Scientist: A tryptophan sits on a helix in the middle of this site. The target is a type II toxin-antitoxin system RelE/ParE family toxin from Candidatus Aeolococcaceae, and the binder is a nanobody, numbered sequentially.

Target: MRLLWSERALVDLGRAAEWSISQAEAVVNAMTWMAETGFSLGRHVAGAEDLYWPAPPLGVFYRVESETMHVLRVIDVRRRREPW

Starting binder: EVQLVESGGGLVQPGGSLRLSCAASGFTVSNANIAWFRQAPGKEREGVSGIYRPDDSIYYADSVKGRFTISSDNAKNTVYLQMNSLRPEDTAVYYCARQRLRSFSENLRSEIFYWGKGTLVTVSS

Folding the sequences together gives this model.
Amino acid sequence: MRLLWSERALVDLGRAAEWSISQAEAVVNAMTWMAETGFSLGRHVAGAEDLYWPAPPLGVFYRVESETMHVLRVIDVRRRREPW
Amino acid sequence: EVQLVESGGGLVQPGGSLRLSCAASGFTVSNANIAWFRQAPGKEREGVSGIYRPDDSIYYADSVKGRFTISSDNAKNTVYLQMNSLRPEDTAVYYCARQRLRSFSENLRSEIFYWGKGTLVTVSS
């Protein structure tokens, strides 16, 4: 399965790496595992096609379409909503 | 050098059982993400079962759930796939593979898995 990172997810990943390179690496390695094996670690978000995989203190939103896994966001779960 | 050697393949009748072994060297199986894959003639390679070590989660393809069991023997540095209730559609070359974990500074196009050479399983009357 092909693995693609959205521009937003790459920014999220870079922000995570600023405070913890090892946490960012764990996310990259988990998504790579899922894409290659076809075993999704995440669960469906209620009422959506999006999947969520918890990797505390991070969380990953992704979607699987046409043999492609799209990473949408890598969020810091210590923040429950983003300030605008 | 990372090496994986599969064994235990062979010819078995439908409904039979086989146990595949993956002997590892150059790394410790208890610290590695390891999966079994298979490739049937004319088909793409597919994931069969895997162990995801950060939380020790075990996964199976839907087509093998309830029939196959993945396990490991850390003292022997070996991963197993117990295959029960075998069907003709399970006929394939079975591969053991270990995920190579990337550092953040590495090129993301680097090789993802170390692969064994495979062991043939044939399920036929």

Colleague: That is the target's W33, flanked by its E25, N29, E36, F39 and L41. All structures and binding effects here are computed, not measured.

Scientist: The first mutant has A35->G and Y59->I. The binder's A35 rests on target W33, and its Y59 on target F39 and L41. What happens?

Colleague: Predicted binding is reduced. I59 keeps both neighbours, while G35 only grazes W33. The missing methyl may matter, though either swap could be responsible.

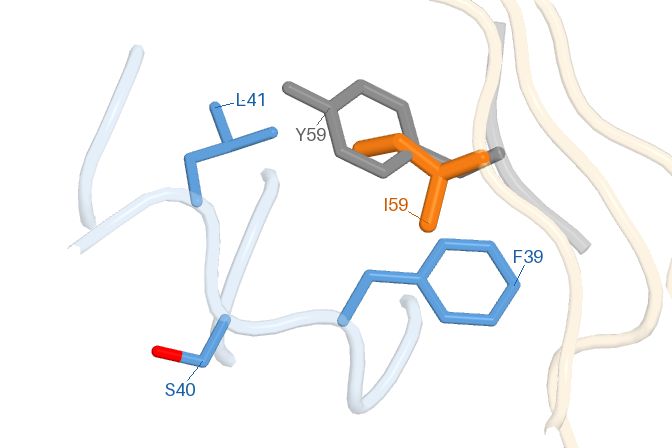
Y59->I beside target F39 and L41, with the old side chain gray, the new one orange and the target's residues blue. Here and below, any dashes link polar atoms that lie close in one sampled model; the text counts only contacts that most of the models share.

Scientist: What about N33->Y with F104->M? Binder N33 touches target W33. F104, in CDR3, contacts target A17, A24 and E25, hydrogen-bonding to E25 through its backbone.

Colleague: The pair is expected to hurt. No reliable pose emerges, so crowding of W33 by tyrosine is only a guess.

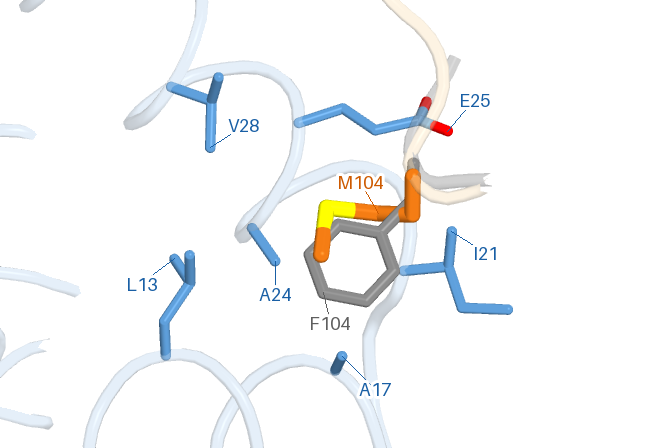
F104->M with target A17, I21, A24 and E25.

Scientist: And F113->M, where CDR3 lies against target W33 and E36?

Colleague: Predicted binding is unchanged, so we keep phenylalanine. Methionine reaches both residues, suggesting that nonpolar bulk suffices without a ring.

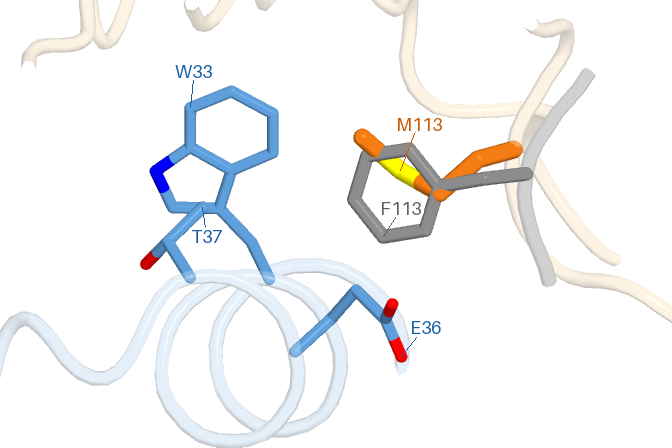
F113->M near target W33 and E36.

Scientist: Take R102->L and S110->G in CDR3. R102's backbone hydrogen-bonds to target N29, and S110 has no lasting contact.

Colleague: Predicted affinity increases, and both swaps enter the working design. L102 retains the backbone bond, G110 stays clear, and F104 leaves target A17. These contacts don't explain the gain.

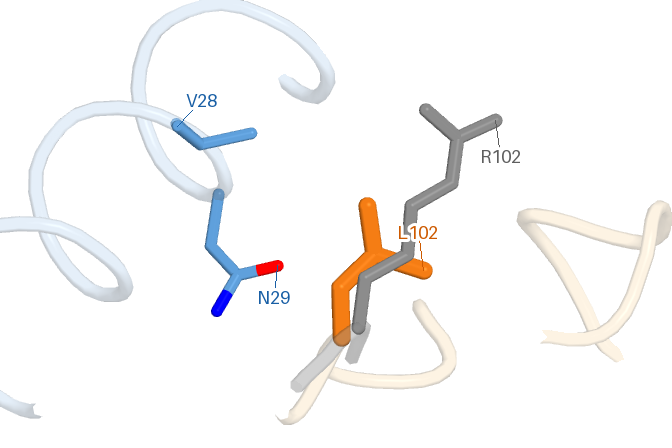
R102->L beside target V28 and N29.

Scientist: How about G50->S in CDR2? The glycine just brushes target W33 and F39.

Colleague: That is expected to be a much weaker binder. Serine presses on both rings, probably putting a hydroxyl where they need room.

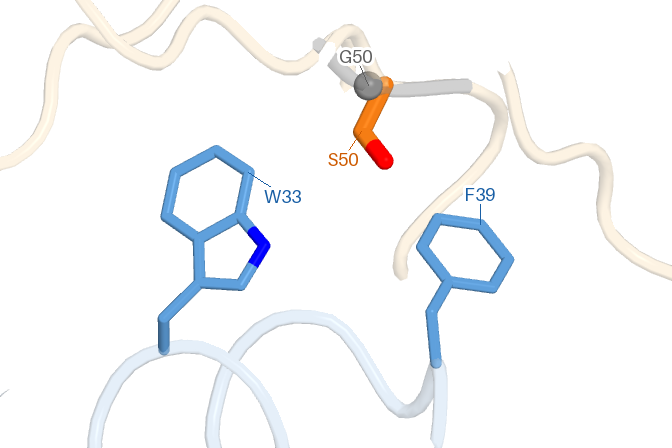
G50->S with target W33 and F39.

Scientist: And Y59->N alone, changing the CDR2 tyrosine on target F39 and L41?

Colleague: Predicted binding is improved, so N59 joins the working design. It touches F39 but gives up L41. A large ring seems unnecessary here, although the contacts don't show why asparagine does better.

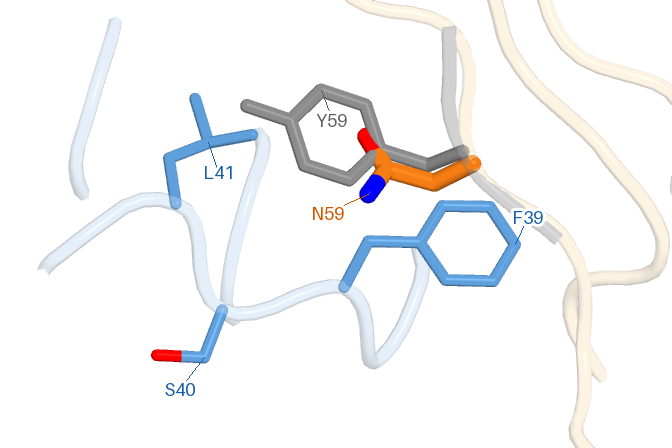
Y59->N near target F39 and L41.

Scientist: What does N33->L do, at the CDR1 contact with target W33?

Colleague: Predicted affinity decreases sharply, even though leucine reaches both W33 and L41. With the tyrosine mutant, this suggests the spot prefers something compact and polar.

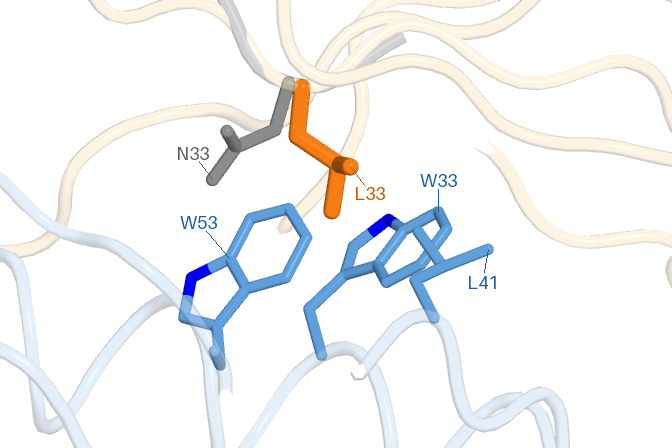
N33->L with target W33, L41 and W53, the old binder overlaid on the new pose.

Scientist: Consider F104->V with N107->A. F104 now lies on target I21, A24, E25 and V28, and N107 has no stable contact.

Colleague: Predicted binding is greatly reduced. V104 keeps only E25 and V28 and loses the backbone bond, while A107 skims target V28 and T32. Binder Q99 gains a hydrogen bond to T32, and binder Y52 leaves target W53. The loop may be rearranging, through either swap.

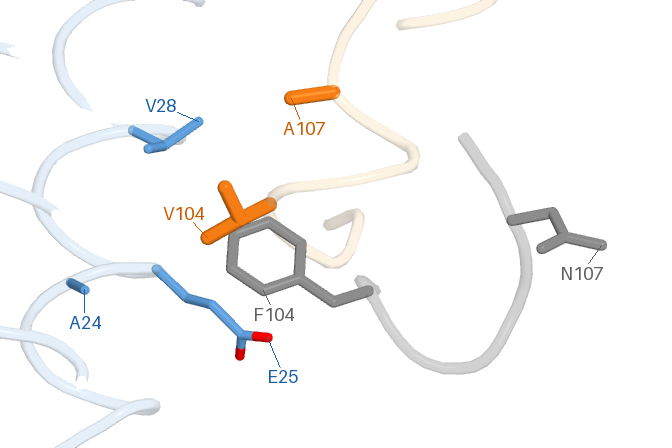
F104->V and N107->A near target A24, E25 and V28, the old binder overlaid on the new pose.

Scientist: What of N59->D plus L102->M? N59 touches target F39, and L102's backbone bonds to target N29.

Colleague: Together they are expected to hurt badly. Both contacts survive, but the pose moves, parting Y52 from target W53 and F104 from target I21. A charge beside the nonpolar F39 could be costly.

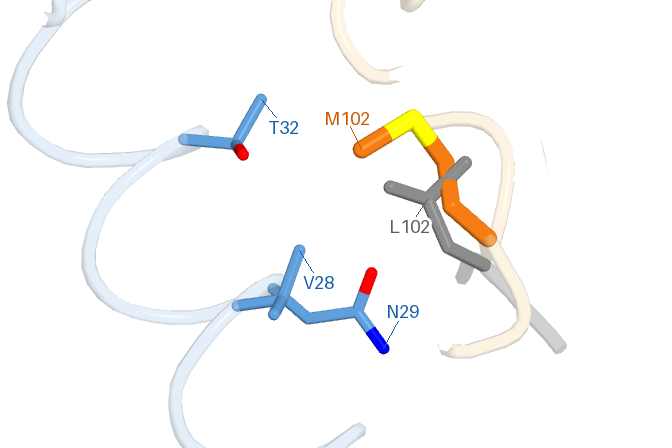
L102->M with target V28, N29 and T32.

Scientist: And S103->H, where CDR3 grazes target E25?

Colleague: Predicted affinity holds steady, and serine stays. Histidine hardly meets E25 either, so this side chain probably contributes little.

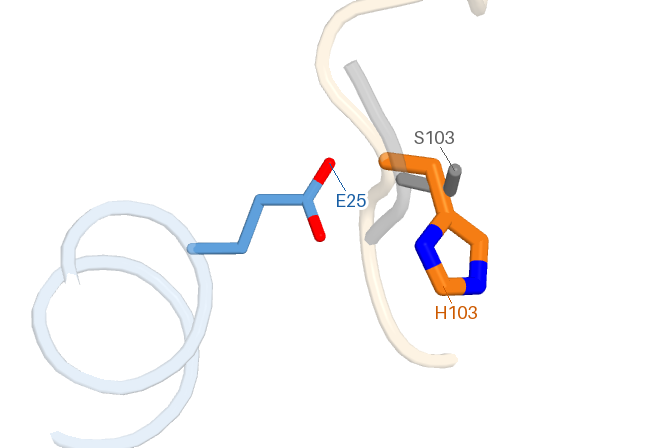
S103->H beside target E25.

Scientist: Suppose we combine L101->P and I112->N. L101 rests on target N29, and I112 on target T32 and E36.

Colleague: That mutant is expected to be a weaker binder. N112 keeps T32 and hydrogen-bonds to E36, but P101 loses N29. Proline restricts the backbone, so it may distort the loop.

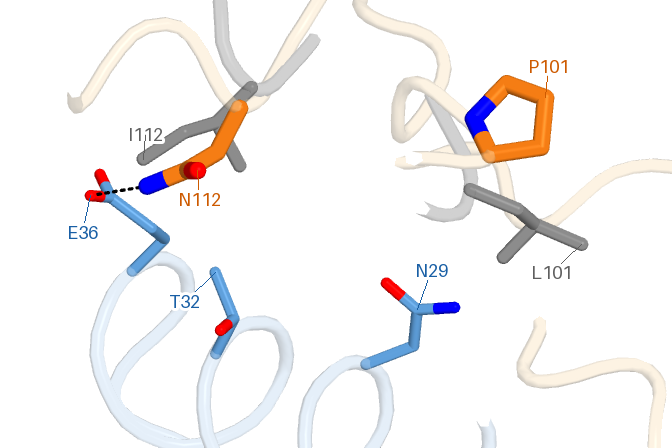
L101->P and I112->N with target N29, T32 and E36.

Scientist: What about R100->Y with I112->F? R100 only brushes target N29, while I112 sits on T32 and E36.

Colleague: Predicted binding is severely reduced, with no dependable pose. Either new ring might be too bulky.

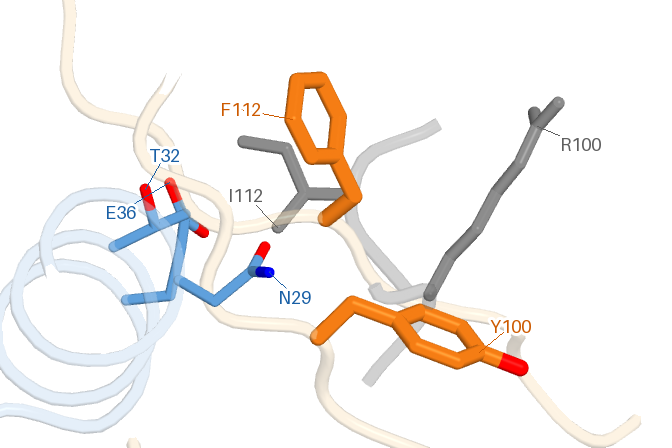
R100->Y and I112->F near target N29, T32 and E36, the mutant overlaid on the earlier pose.

Scientist: And L102->M by itself, at the backbone bond to target N29?

Colleague: Predicted binding is about the same, so leucine remains. Methionine preserves the bond and adds target V28. That points to N59->D as the likely cause of the earlier pair's loss.

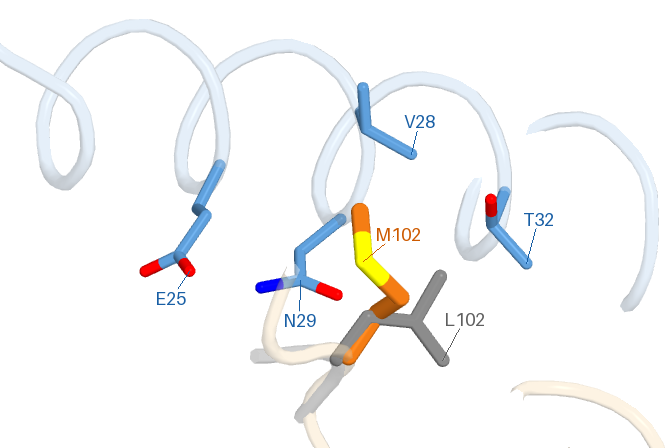
L102->M with target E25, V28, N29 and T32.

Scientist: How do Y52->F and Q99->L fare? Binder Y52 contacts target A30, W33, L41 and W53. Q99 touches W33 and hydrogen-bonds to target N29's backbone.

Colleague: Predicted affinity decreases. F52 keeps the same neighbours, and L99 touches N29 and W33 but cannot form that bond. L101 leaves N29, while L102 gains target T32 and F104 gains target L13 and A17. The lost bond is a plausible cause, though Y52's hydroxyl is gone too.

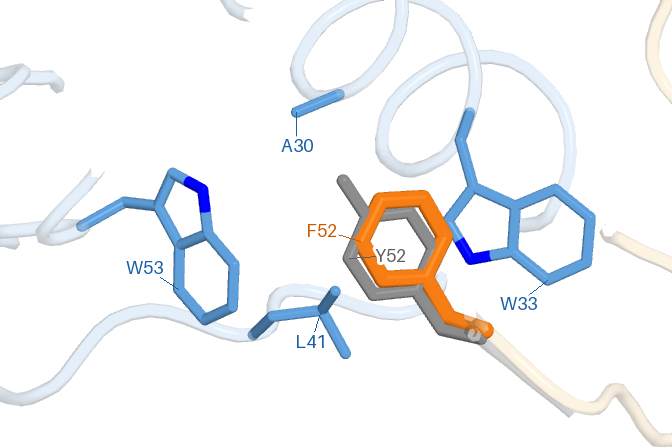
Y52->F among target A30, W33, L41 and W53.

Scientist: Take F104->V with I112->A. F104 covers target I21, A24, E25 and V28, and I112 covers T32 and E36.

Colleague: This is expected to be a stronger binder, and it becomes the working design. V104 holds I21 and E25, backbone bond included, while A112 only skims its neighbours. Smaller side chains may let the loop settle together. Valine is evidently tolerated, so its earlier loss may reflect N107->A or the bulkier I112.

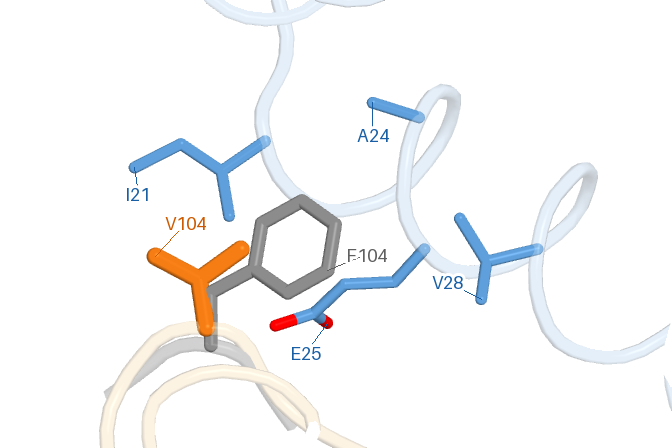
F104->V with target I21, A24, E25 and V28.

Scientist: And A35->F with N59->Y? The binder's A35 touches target W33, and N59 touches F39.

Colleague: Predicted affinity decreases steeply, and no trustworthy pose appears. The starting binder accommodates Y59, so I suspect F35 collides with W33.

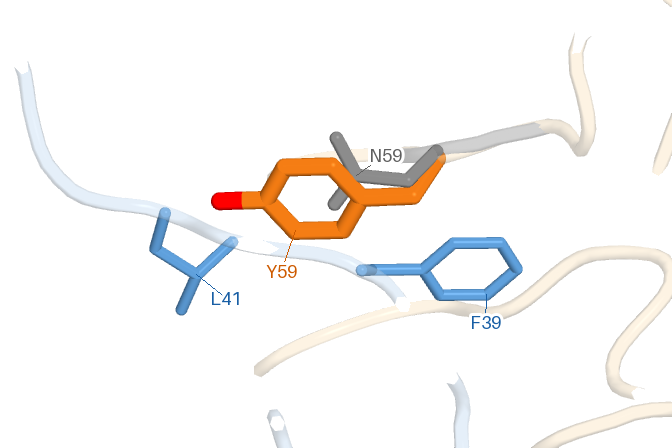
N59->Y near target F39 and L41, the mutant overlaid on the earlier pose.

Scientist: What about R100->Q and L101->Y? R100 grazes target N29, and L101 lies against it.

Colleague: They are expected to hurt considerably. Q100 still grazes N29, while Y101 touches target E25 and N29 and hydrogen-bonds to target A26's backbone. Those added contacts don't explain the loss.

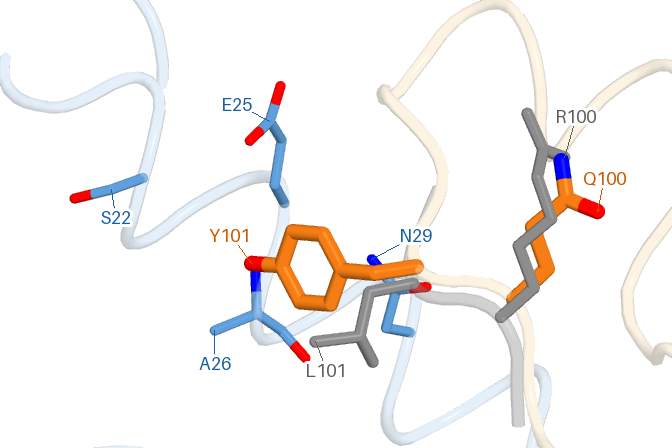
R100->Q and L101->Y with target E25, A26 and N29.

Scientist: Consider I34->E with A112->R. Binder I34 is in faint contact with target W33, as A112 is with T32 and E36.

Colleague: Predicted binding is strongly reduced. E34 remains marginal, R112 meets T32 without pairing with E36, and Q99 leans on target N29. Position 34 probably faces the nanobody's core, where charge is unwelcome, but arginine's bulk could also matter.

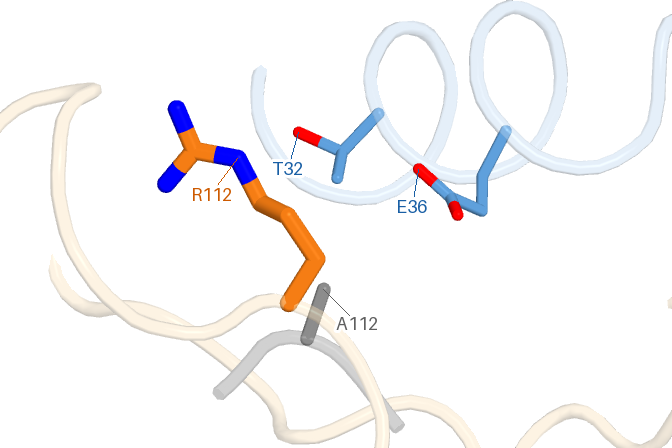
A112->R near target T32 and E36.

Scientist: And L102->T with V104->H? Their backbones bond to target N29 and E25 respectively, and V104 also touches I21.

Colleague: The mutant is expected to be a far weaker binder. Both bonds disappear, leaving T102 just brushing E25 and N29, and H104 brushing E25. More polar side chains may unseat this stretch.

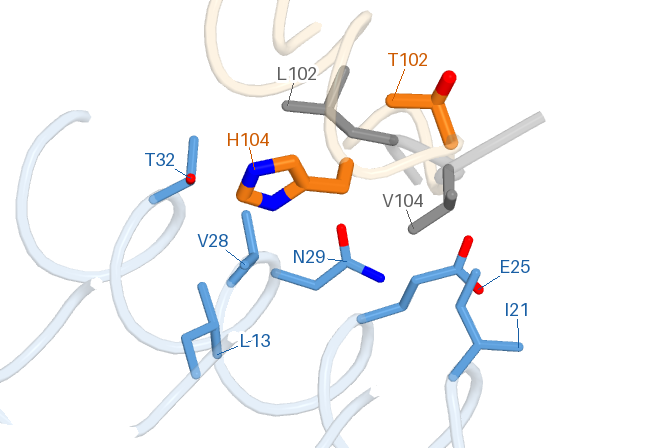
L102->T and V104->H with target I21, E25, V28 and N29.

Scientist: Which design comes out best?

Colleague: The one carrying Y59->N, R102->L, F104->V, S110->G and I112->A. Its predicted binding is much improved over the start, with a confidently modelled interface.

Final binder: EVQLVESGGGLVQPGGSLRLSCAASGFTVSNANIAWFRQAPGKEREGVSGIYRPDDSINYADSVKGRFTISSDNAKNTVYLQMNSLRPEDTAVYYCARQRLLSVSENLRGEAFYWGKGTLVTVSS

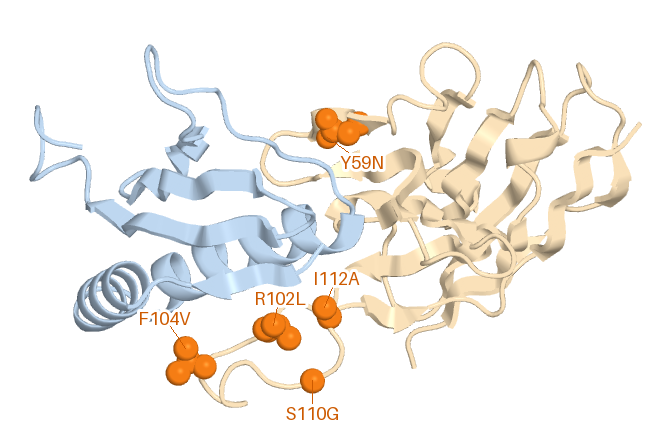
The final complex, target pale blue and binder pale orange, with side chains that differ from the start as orange spheres.

Scientist: So what does this target want?

Colleague: The predictions favor a close fit around target W33: compact N33 and A35, aromatic Y52, nonpolar phenylalanine or methionine at 113, and glycine at 50 to leave room. Neutral asparagine at binder position 59 suits target F39, and framework F37 rests on target E36 and T37.

Along the helix, they favor CDR3 hydrogen bonds from Q99 and L102's backbone to target N29, and from V104's backbone to target E25. L101 lies on N29, leucine or methionine serves at 102, and valine at 104 works alongside alanine at 112.

They argue against leucine at binder position 33, serine at 50 and, less certainly since those swaps come in pairs, bulk at 35 or 112 and negative charge at 34 or 59. Extra contacts alone do not raise predicted affinity.